The starting design is a 117-residue nanobody that sits against a helix of its target, a Lar family restriction alleviation protein from Actinomycetota. Every structure and outcome here reflects how a prediction model sees the interface, and none is a laboratory measurement.

Target sequence: MGIGSATPSAFDAECELCEAAKTTEWFFEDDVCWVAECEACGTPMVVWKRHDPNPPEEIRAVLLDRLDEAVTAYYRYEHRVDENMRSIPTHYHAHARPRGAFYGHGQRRA

Starting nanobody sequence: QLQLVESGGGLVQAGGSLRLSCTASGSNYRMGWFRQGPGKEREFVASINPSGSLTYYVDSVKGRFTISRDNAKNTLYLQMNSLKSEDTAVYYCAARELLGPLEFNHWGKGTRVTVSS

Folding the sequences together gives this model.
């Protein structure tokens, strides 16, 4: 209930990122975001805790910092930030993908 | 147990430049610089994310100071240009663990920077 900063207008029950089911390993969670492995991609992703595609710049900076921390801590590839929200364009999220590739399967740190 | 050792401080004339270095005994930390001027509380100067791709500065140093890191050497840098007397302070290297509390909890002993007019 008081976990996120989401308001009624910033939540959509049909959005899987709002539902936030823990189907993969979660590396981090606070009131602003969560960071988990995207199973389909094999890369970490950061998800803002609002159903809104456009975080304010100060929030976006925090989100991308947490993503960078997760990829650095748990993955062994050099990364690029991918903010293209392909299938879920209404809820800000970003991936840290390997440079020169889209998928990160098999590239976790031991 | 993380050890942070600053170097590069000294006396410099206003308008001059100085480069600070900080070597860390470990890797995979978020790192930053703080400073404490005479009679003042310690204040944030700059920080850098683990990959080095995102940097943050207090407004008073933007455009003059550049933070960077060399992860192969576990070394953090602060390039200080166009120095002013108000930049006089002890500069501290700081670090925190990733994916935890945002408060920096590892500190060096500091290196003194004096800017003379």
């Amino acid at each position: 209930m008081g976990i996120g900063s989401a308001t009624p207008s910033a939540f959509d029950a049909e959005c899987e990122l709002c539902e936030a089911a823990k189907t993969t390993e979660w590396f981090f969670e606070d009131d602003v975001c969560w960071v988990a492995e995207c199973e389909a991609c094999g890369t970490p992703m950061v998800v803002w805790k609002r159903h809104d595609p456009n975080p304010p710049e100060e929030i976006r900076a925090v989100l991308l910092d947490r993503l960078d921390e997760a990829v650095t801590a748990y993955y062994r590839y050099e990364h690029r930030v991918d903010e293209n929200m392909r299938s879920i364009p209404t809820h800000y999220h970003a991936h840290a993908r390997p440079r020169g590739a889209f998928y990160g399967h098999g590239q976790r740190r031991a | 147990q993380l050890q942070l050792v600053e170097s590069g401080g000294g006396l410099v004339q206003a308008g001059g430049s100085l480069r600070l270095s900080c070597t860390a005994s470990g890797s995979n930390y978020r790192m930053g610089w703080f400073r404490q001027g005479p009679g003042k509380e310690r204040e944030f100067v700059a920080s850098i994310n683990p990959s080095g791709s995102l940097t943050y500065y207090v407004d008073s140093v933007k455009g003059r100071f550049t933070i960077s890191r060399d992860n192969a050497k576990n070394t953090l840098y602060l390039q200080m240009n166009s120095l002013k007397s108000e930049d006089t302070a002890v500069y501290y290297c700081a670090a925190r663990e990733l994916l935890g509390p945002l408060e920096f909890n590892h500190w060096g002993k500091g290196t003194r920077v004096t800017v003379s007019s």

Residues are numbered sequentially along each chain, not by an antibody scheme. The target helix presents the acidic residues D65, D68 and E69, along with the basic R66. From the nanobody's first binding loop, CDR1, R30 forms a salt bridge with D65. In and just after CDR2, N49 rests against the target's D68, S51 hydrogen bonds to it through both backbone and side chain, P50 lies against E69 and T72, and Y56 hydrogen bonds to D65.

In the nanobody's CDR3, R96 pairs with the target's E69, L98 and L99 cover the helix around that glutamate, and the backbone of G100 hydrogen bonds to the target's R66. Each design below is made from, and compared with, the best one so far, called the template. The starting design is the first template.

The first design carries N49F+L102F, and it underperforms in silico. In the template, N49 lies against the target's D68, while L102 in CDR3 only grazes the target's R66. With the phenylalanines in place, the model cannot position the nanobody reliably, so there are no new contacts to read. A large nonpolar ring is plausibly a poor neighbour for an aspartate, but the two substitutions come together and their effects cannot be separated. Neither is kept.

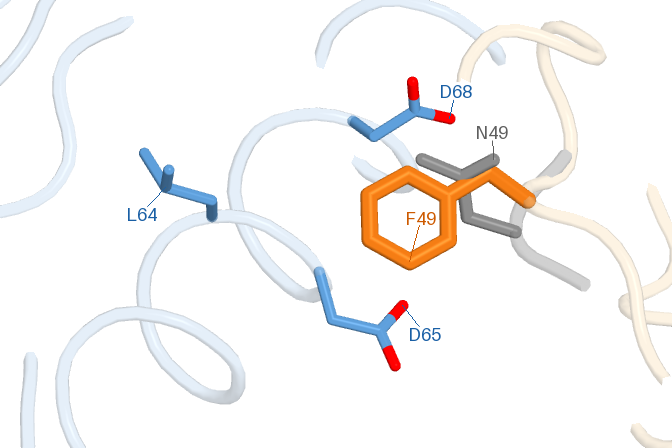
N49F is shown near the target's L64, D65 and D68, with the old side chain in gray, the new one in orange and target residues in blue. Only one of the repeated predictions is pictured each time, with dashes for its possible hydrogen bonds; some don't hold up in repeat predictions, and the text doesn't count them.

With S51N+L98H, the nanobody is far less likely to bind, by the model. The template's S51 hydrogen bonds to the target's D68, and L98 lies across the target's E69, T72 and A73; the variant has no dependable placement. Asparagine is polar like serine but longer, which may spoil the hydrogen bond geometry, while histidine replaces an aliphatic surface with a polar ring. Either could be responsible, and the template stays.

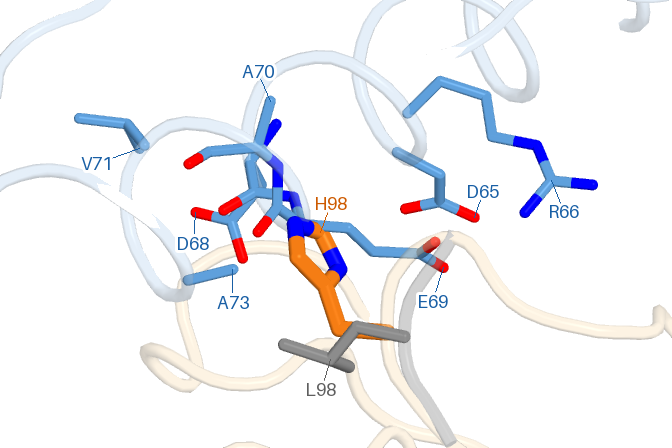
L98H is laid onto the template's pose, beside target residues including E69, A70 and A73.

Next is L102D alone, and the predicted effect is negative. Because the leucine sits at the edge of the target's R66, an aspartate might seem well placed for a salt bridge. The model, however, gives no trustworthy arrangement of the complex. Opposite charges need suitable distance and direction to repay the cost of shedding water, and a short aspartate may lack both here. Leucine is retained.

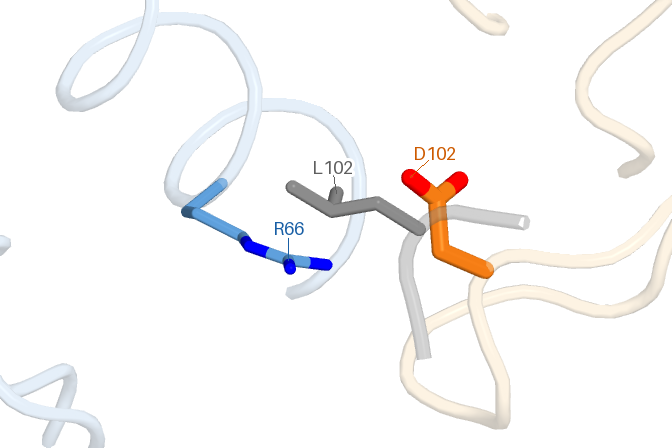
L102D is shown next to the target's R66.

L99H is predicted to destabilize the complex severely. The nanobody's L99 nestles against the target's F28, E69, A70 and Y74, and its backbone hydrogen bonds to E69. Much of this patch is nonpolar, which suits leucine. Histidine, for which no reliable pose emerges, would bring ring nitrogens that need hydrogen bond partners into a site that probably offers few. The substitution is dropped.

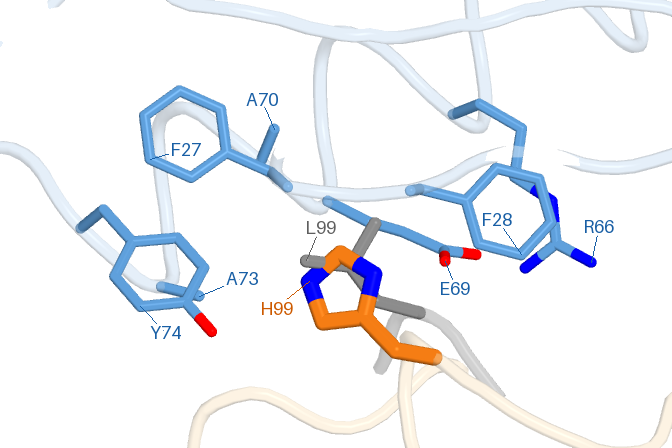
L99H is overlaid on the template's pose, among target residues including F28, E69, A70 and Y74.

Under R96Y, the modelled interface deteriorates sharply. The nanobody's R96 has mixed surroundings, forming a salt bridge with the target's E69 while lying near the like charge of the target's R66. Tyrosine removes both the attraction and the repulsion, and the model no longer settles on a binding mode. The salt bridge seems to be worth more than the repulsion costs, though the ring may also fit badly. R96 stays.

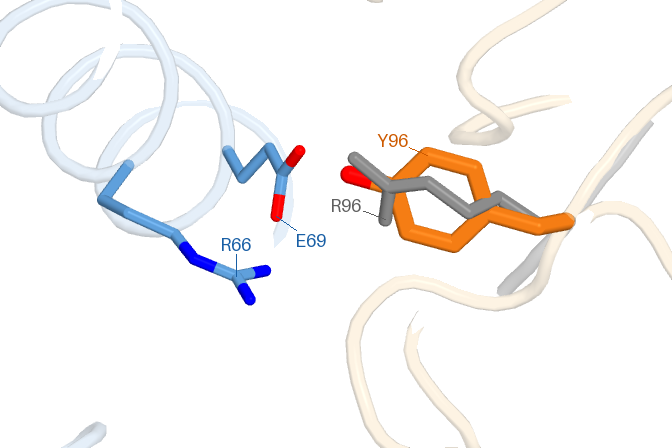
R96Y is placed on the template's pose with the target's R66 and E69.

The design with N49S outperforms the template in silico. Where asparagine only leans on the target's D68, serine keeps that contact and adds a hydrogen bond. Elsewhere, the nanobody's S53 also gains a hydrogen bond to D68, and L98 loses touch with the target's T72. A reasonable reading is that the smaller side chain lets CDR2 gather its hydroxyl groups around the carboxylate. This design becomes the template.

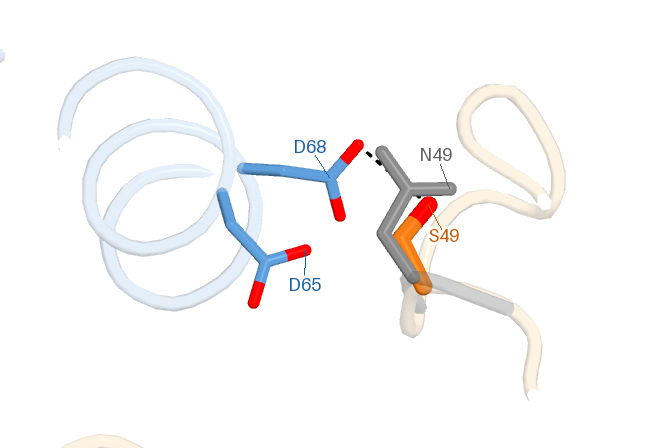
N49S is shown with the target's D65 and D68.

At the same position, S49Y has a strongly negative predicted effect. Serine's hydrogen bond and close fit to the target's D68 give way to a complex the model cannot place with confidence. Tyrosine also carries a hydroxyl, but at the far end of a large ring. Together with serine's advantage over asparagine, and in keeping with the earlier phenylalanine design, this suggests that position 49 has little room. S49 is kept.

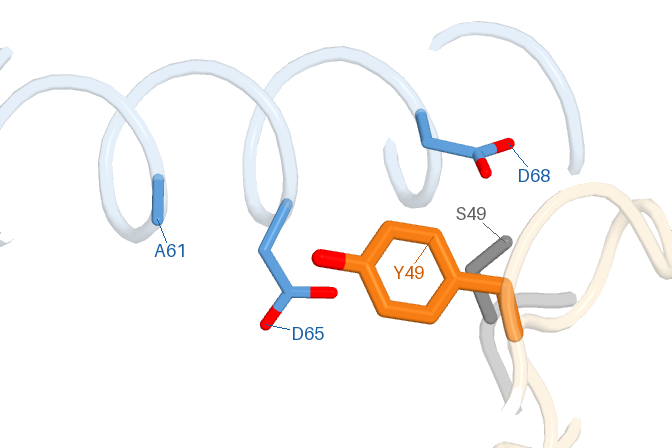
S49Y appears beside the target's A61, D65 and D68.

The pair L98E+L99W underperforms in silico by a wide margin. In the template, L98 touches the target's E69 and A73, and L99 fills the patch beside the target's F28; the new residues have no reliable contacts to compare. Glutamate would bring a negative charge close to E69, and tryptophan, though hydrophobic, may be too large for the space leucine occupies. The result does not say which matters more, and both leucines remain.

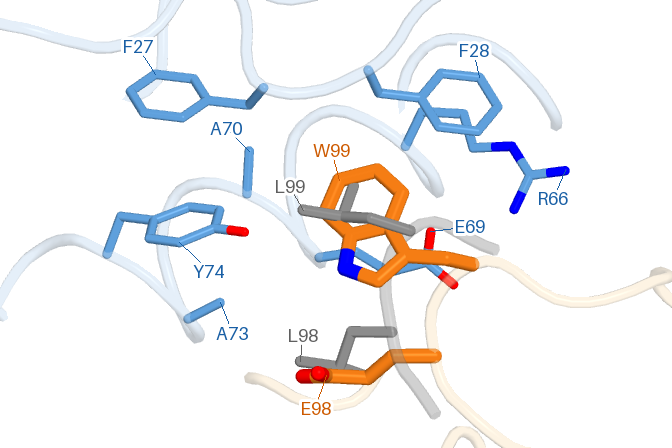
L98E+L99W is shown against target residues including F28, E69, A73 and Y74.

In CDR1, R30Y makes the nanobody more likely to bind, by the model. Arginine's salt bridge with the target's D65 is replaced by a tyrosine hydrogen bond to the same residue, and the ring rests against D65 and E69. The nanobody's Y56 also gains packing against D65. An exposed salt bridge often contributes little because water competes for both partners, so a side chain that combines a hydrogen bond with a broad surface may serve better here. Y30 joins S49 in the template.

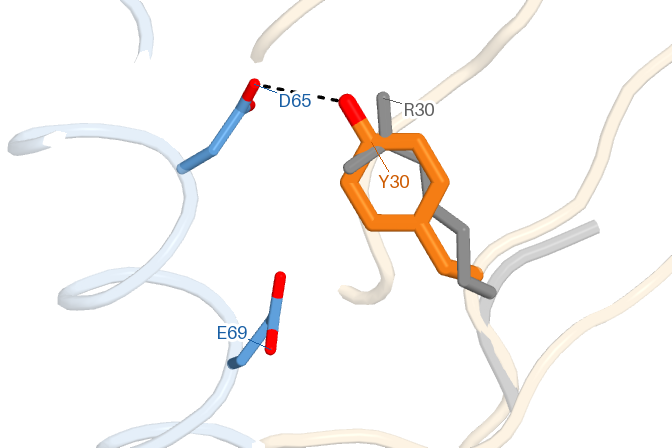
R30Y is shown with the target's D65 and E69.

With P50R+L98I, the modelled interface improves. Proline lies against the target's E69 and T72, whereas R50 keeps only the T72 packing and adds a backbone hydrogen bond to D68. Proline has no backbone NH to donate, so this bond may owe more to its removal than to arginine's charge, which forms no salt bridge. I98 stays on the target's E69 but leaves A73.

Contacts also shift elsewhere. The nanobody's Y56 gains a hydrogen bond to the backbone of the target's A61, and L102 settles against the target's V62 and R66. Meanwhile Y30, L54 and L99 lose their packing against the target's E69, D65 and Y74, respectively. Neither substitution can take the credit alone, and both are carried forward.

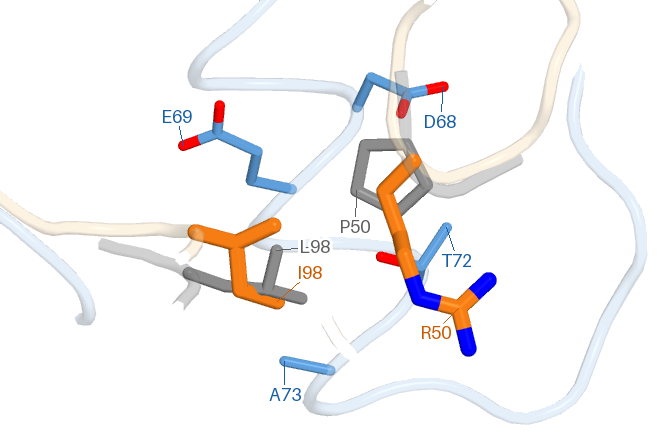
P50R+L98I is shown along the target's D68, E69, T72 and A73.

S53F+Y56W is predicted to destabilize the complex greatly. The template's S53 hydrogen bonds to the target's D68, while Y56 both touches and hydrogen bonds to the target's A61 and D65. The variant loses both hydroxyls and has no convincing pose. Tryptophan preserves aromatic character but probably cannot reproduce tyrosine's bonding geometry, although the bulk of phenylalanine at 53 may also contribute. The template is unchanged.

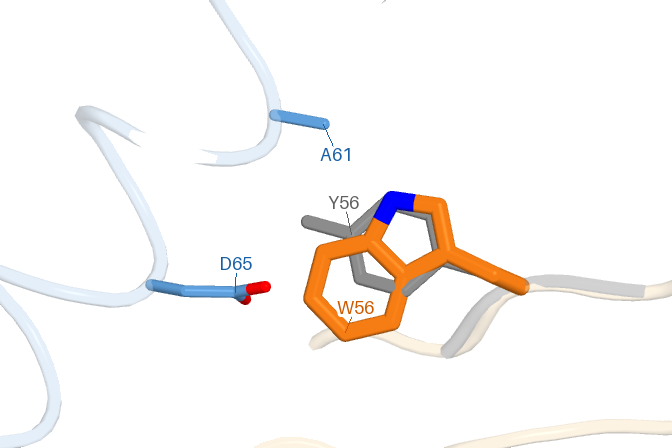
Y56W is laid onto the template's pose near the target's A61 and D65.

For Y56R+L102Q, the predicted effect is strongly negative. Arginine could in principle pair with the target's D65, but it gives up the ring that Y56 lays against A61 and D65. Glutamine puts a polar amide where L102 meets the target's V62 and R66. The model cannot dock this variant with any certainty, so lost packing at either site is only a possible explanation. Both substitutions are set aside.

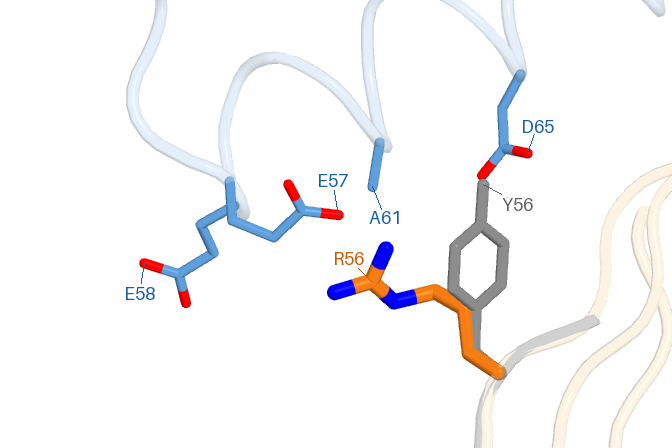
Y56R is overlaid on the template's pose with the target's E57, E58, A61 and D65.

G100W leaves the nanobody much less likely to bind, by the model. Glycine brings the CDR3 backbone close enough to hydrogen bond to the target's R66, and with tryptophan no well-defined complex appears. The largest side chain probably crowds the target or forces the loop into another shape. The template keeps its glycine.

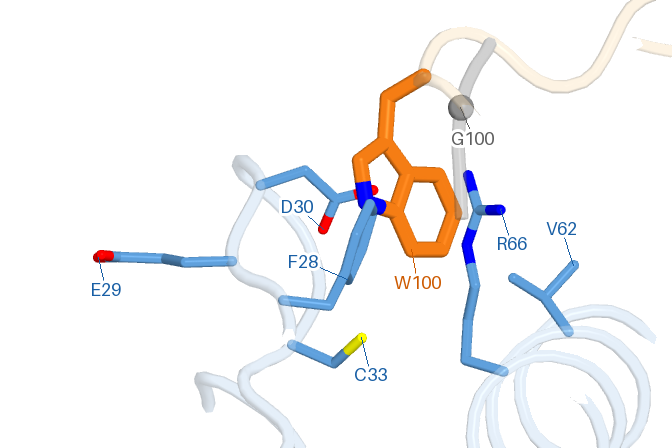
G100W is placed on the template's pose among target residues including F28, C33, V62 and R66.

With L102E, the modelled interface deteriorates badly. In this template, leucine lies against the target's V62 and R66, and glutamate, like aspartate before it, yields no reliable placement. Both acids fare poorly despite the neighbouring positive charge. The position therefore seems to face a nonpolar surface, perhaps the valine and the hydrocarbon stem of the arginine. L102 stays.

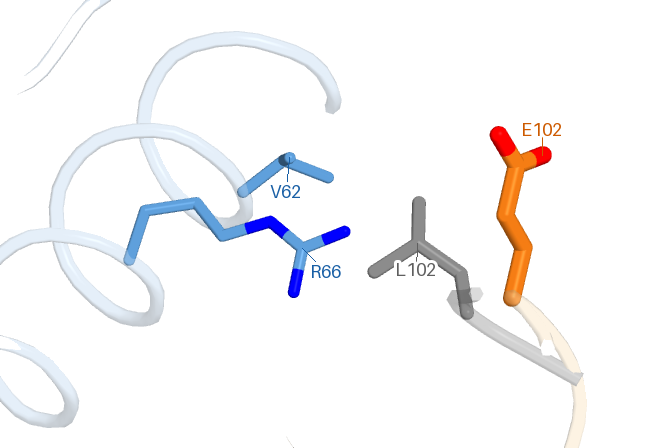
L102E is laid onto the template's pose beside the target's V62 and R66.

One residue earlier in CDR3, P101Q heavily underperforms in silico. The proline has no consistent contact with the target, and the glutamine variant has no dependable pose, so contacts do not explain the result. Proline restricts the backbone and may hold the loop in a shape that presents its neighbours to the target. It is retained.

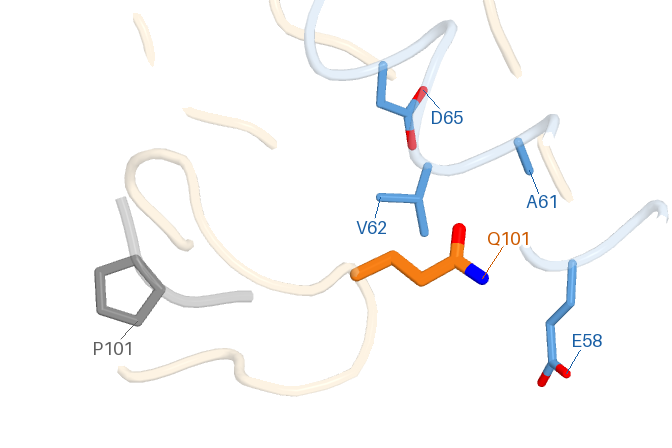
P101Q is overlaid on the template's pose with the target's E58, A61, V62 and D65.

S53L+G100A is predicted to stabilize the complex. Position 53 trades its hydrogen bond to the target's D68 for packing against H79, on a target strand. The trade may be affordable because the nanobody's S49, R50 and S51 still hydrogen bond to D68. A100 preserves the backbone hydrogen bond to the target's R66, so a methyl group appears to fit where tryptophan does not, and it may stiffen the loop. The individual contributions are unresolved, and the pair enters the template together.

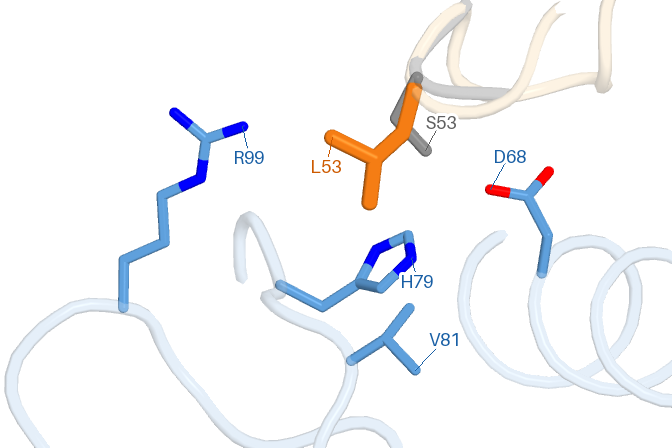
S53L is shown with the target's D68, H79, V81 and R99.

The design with S51Q+L99R is far less likely to bind, by the model. The template's S51 hydrogen bonds to the target's D68, and L99 sits against the target's F28, E69 and A70; the variant cannot be positioned reliably. Glutamine may be too long for serine's place, and arginine would push a charge into a largely nonpolar patch. Both readings agree with earlier designs at these positions, but neither is isolated here. The substitutions are not kept.

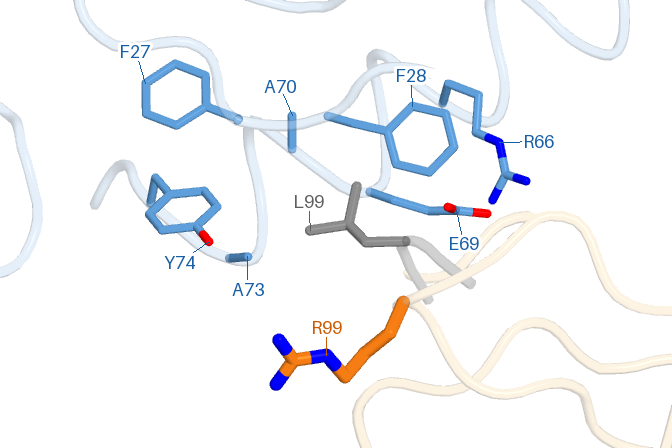
The nanobody's L99R is laid onto the template's pose among target residues including F28, R66, E69 and A70.

The best design overall is the starting nanobody with R30Y+N49S+P50R+S53L+L98I+G100A. It far outperforms the start in silico, and the model is confident of its interface.

Final nanobody sequence: QLQLVESGGGLVQAGGSLRLSCTASGSNYYMGWFRQGPGKEREFVASISRSGLLTYYVDSVKGRFTISRDNAKNTLYLQMNSLKSEDTAVYYCAAREILAPLEFNHWGKGTRVTVSS

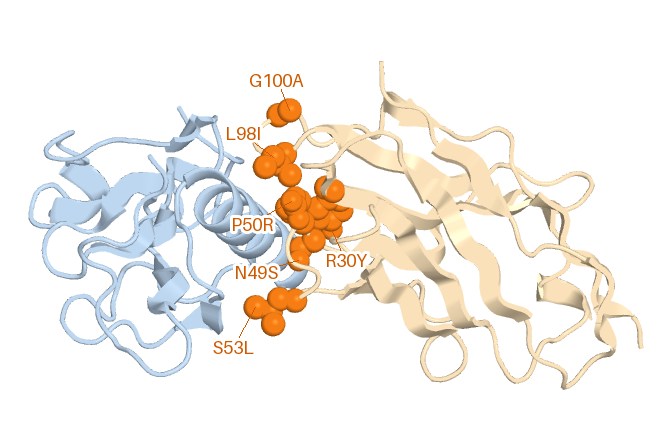
The whole final complex is shown with the target in pale blue, the nanobody in pale orange and the side chains that differ from the start as orange spheres.

The predictions favor a binder that meets this target's acidic helix with well-placed hydrogen bonds and surrounds them with nonpolar packing. For the target's D68, that means small hydroxyl side chains at binder positions 49 and 51 and a backbone able to donate a hydrogen bond at 50. For the target's D65, it means tyrosines at 30 and 56, each supplying a hydrogen bond and a ring. Positive charge is favored at binder position 96, where arginine pairs with the target's E69.

Around this polar core, the favored side chains are medium-sized and aliphatic: leucine at 99 against the target's F28 and A70, and leucine at 102 against V62 and R66. The binder's I98 and L53 fit the same pattern, though each is supported only as part of a pair. CDR3 fares best in the model with a small residue at 100 and proline at 101. The predictions argue against bulky rings at 49 and 100, polar or charged replacements at 99, acids at 102, and giving up the arginine at 96. Designs that replace the binder's S51 or Y56 also fare poorly, though always alongside another substitution, so those residues are best left in place.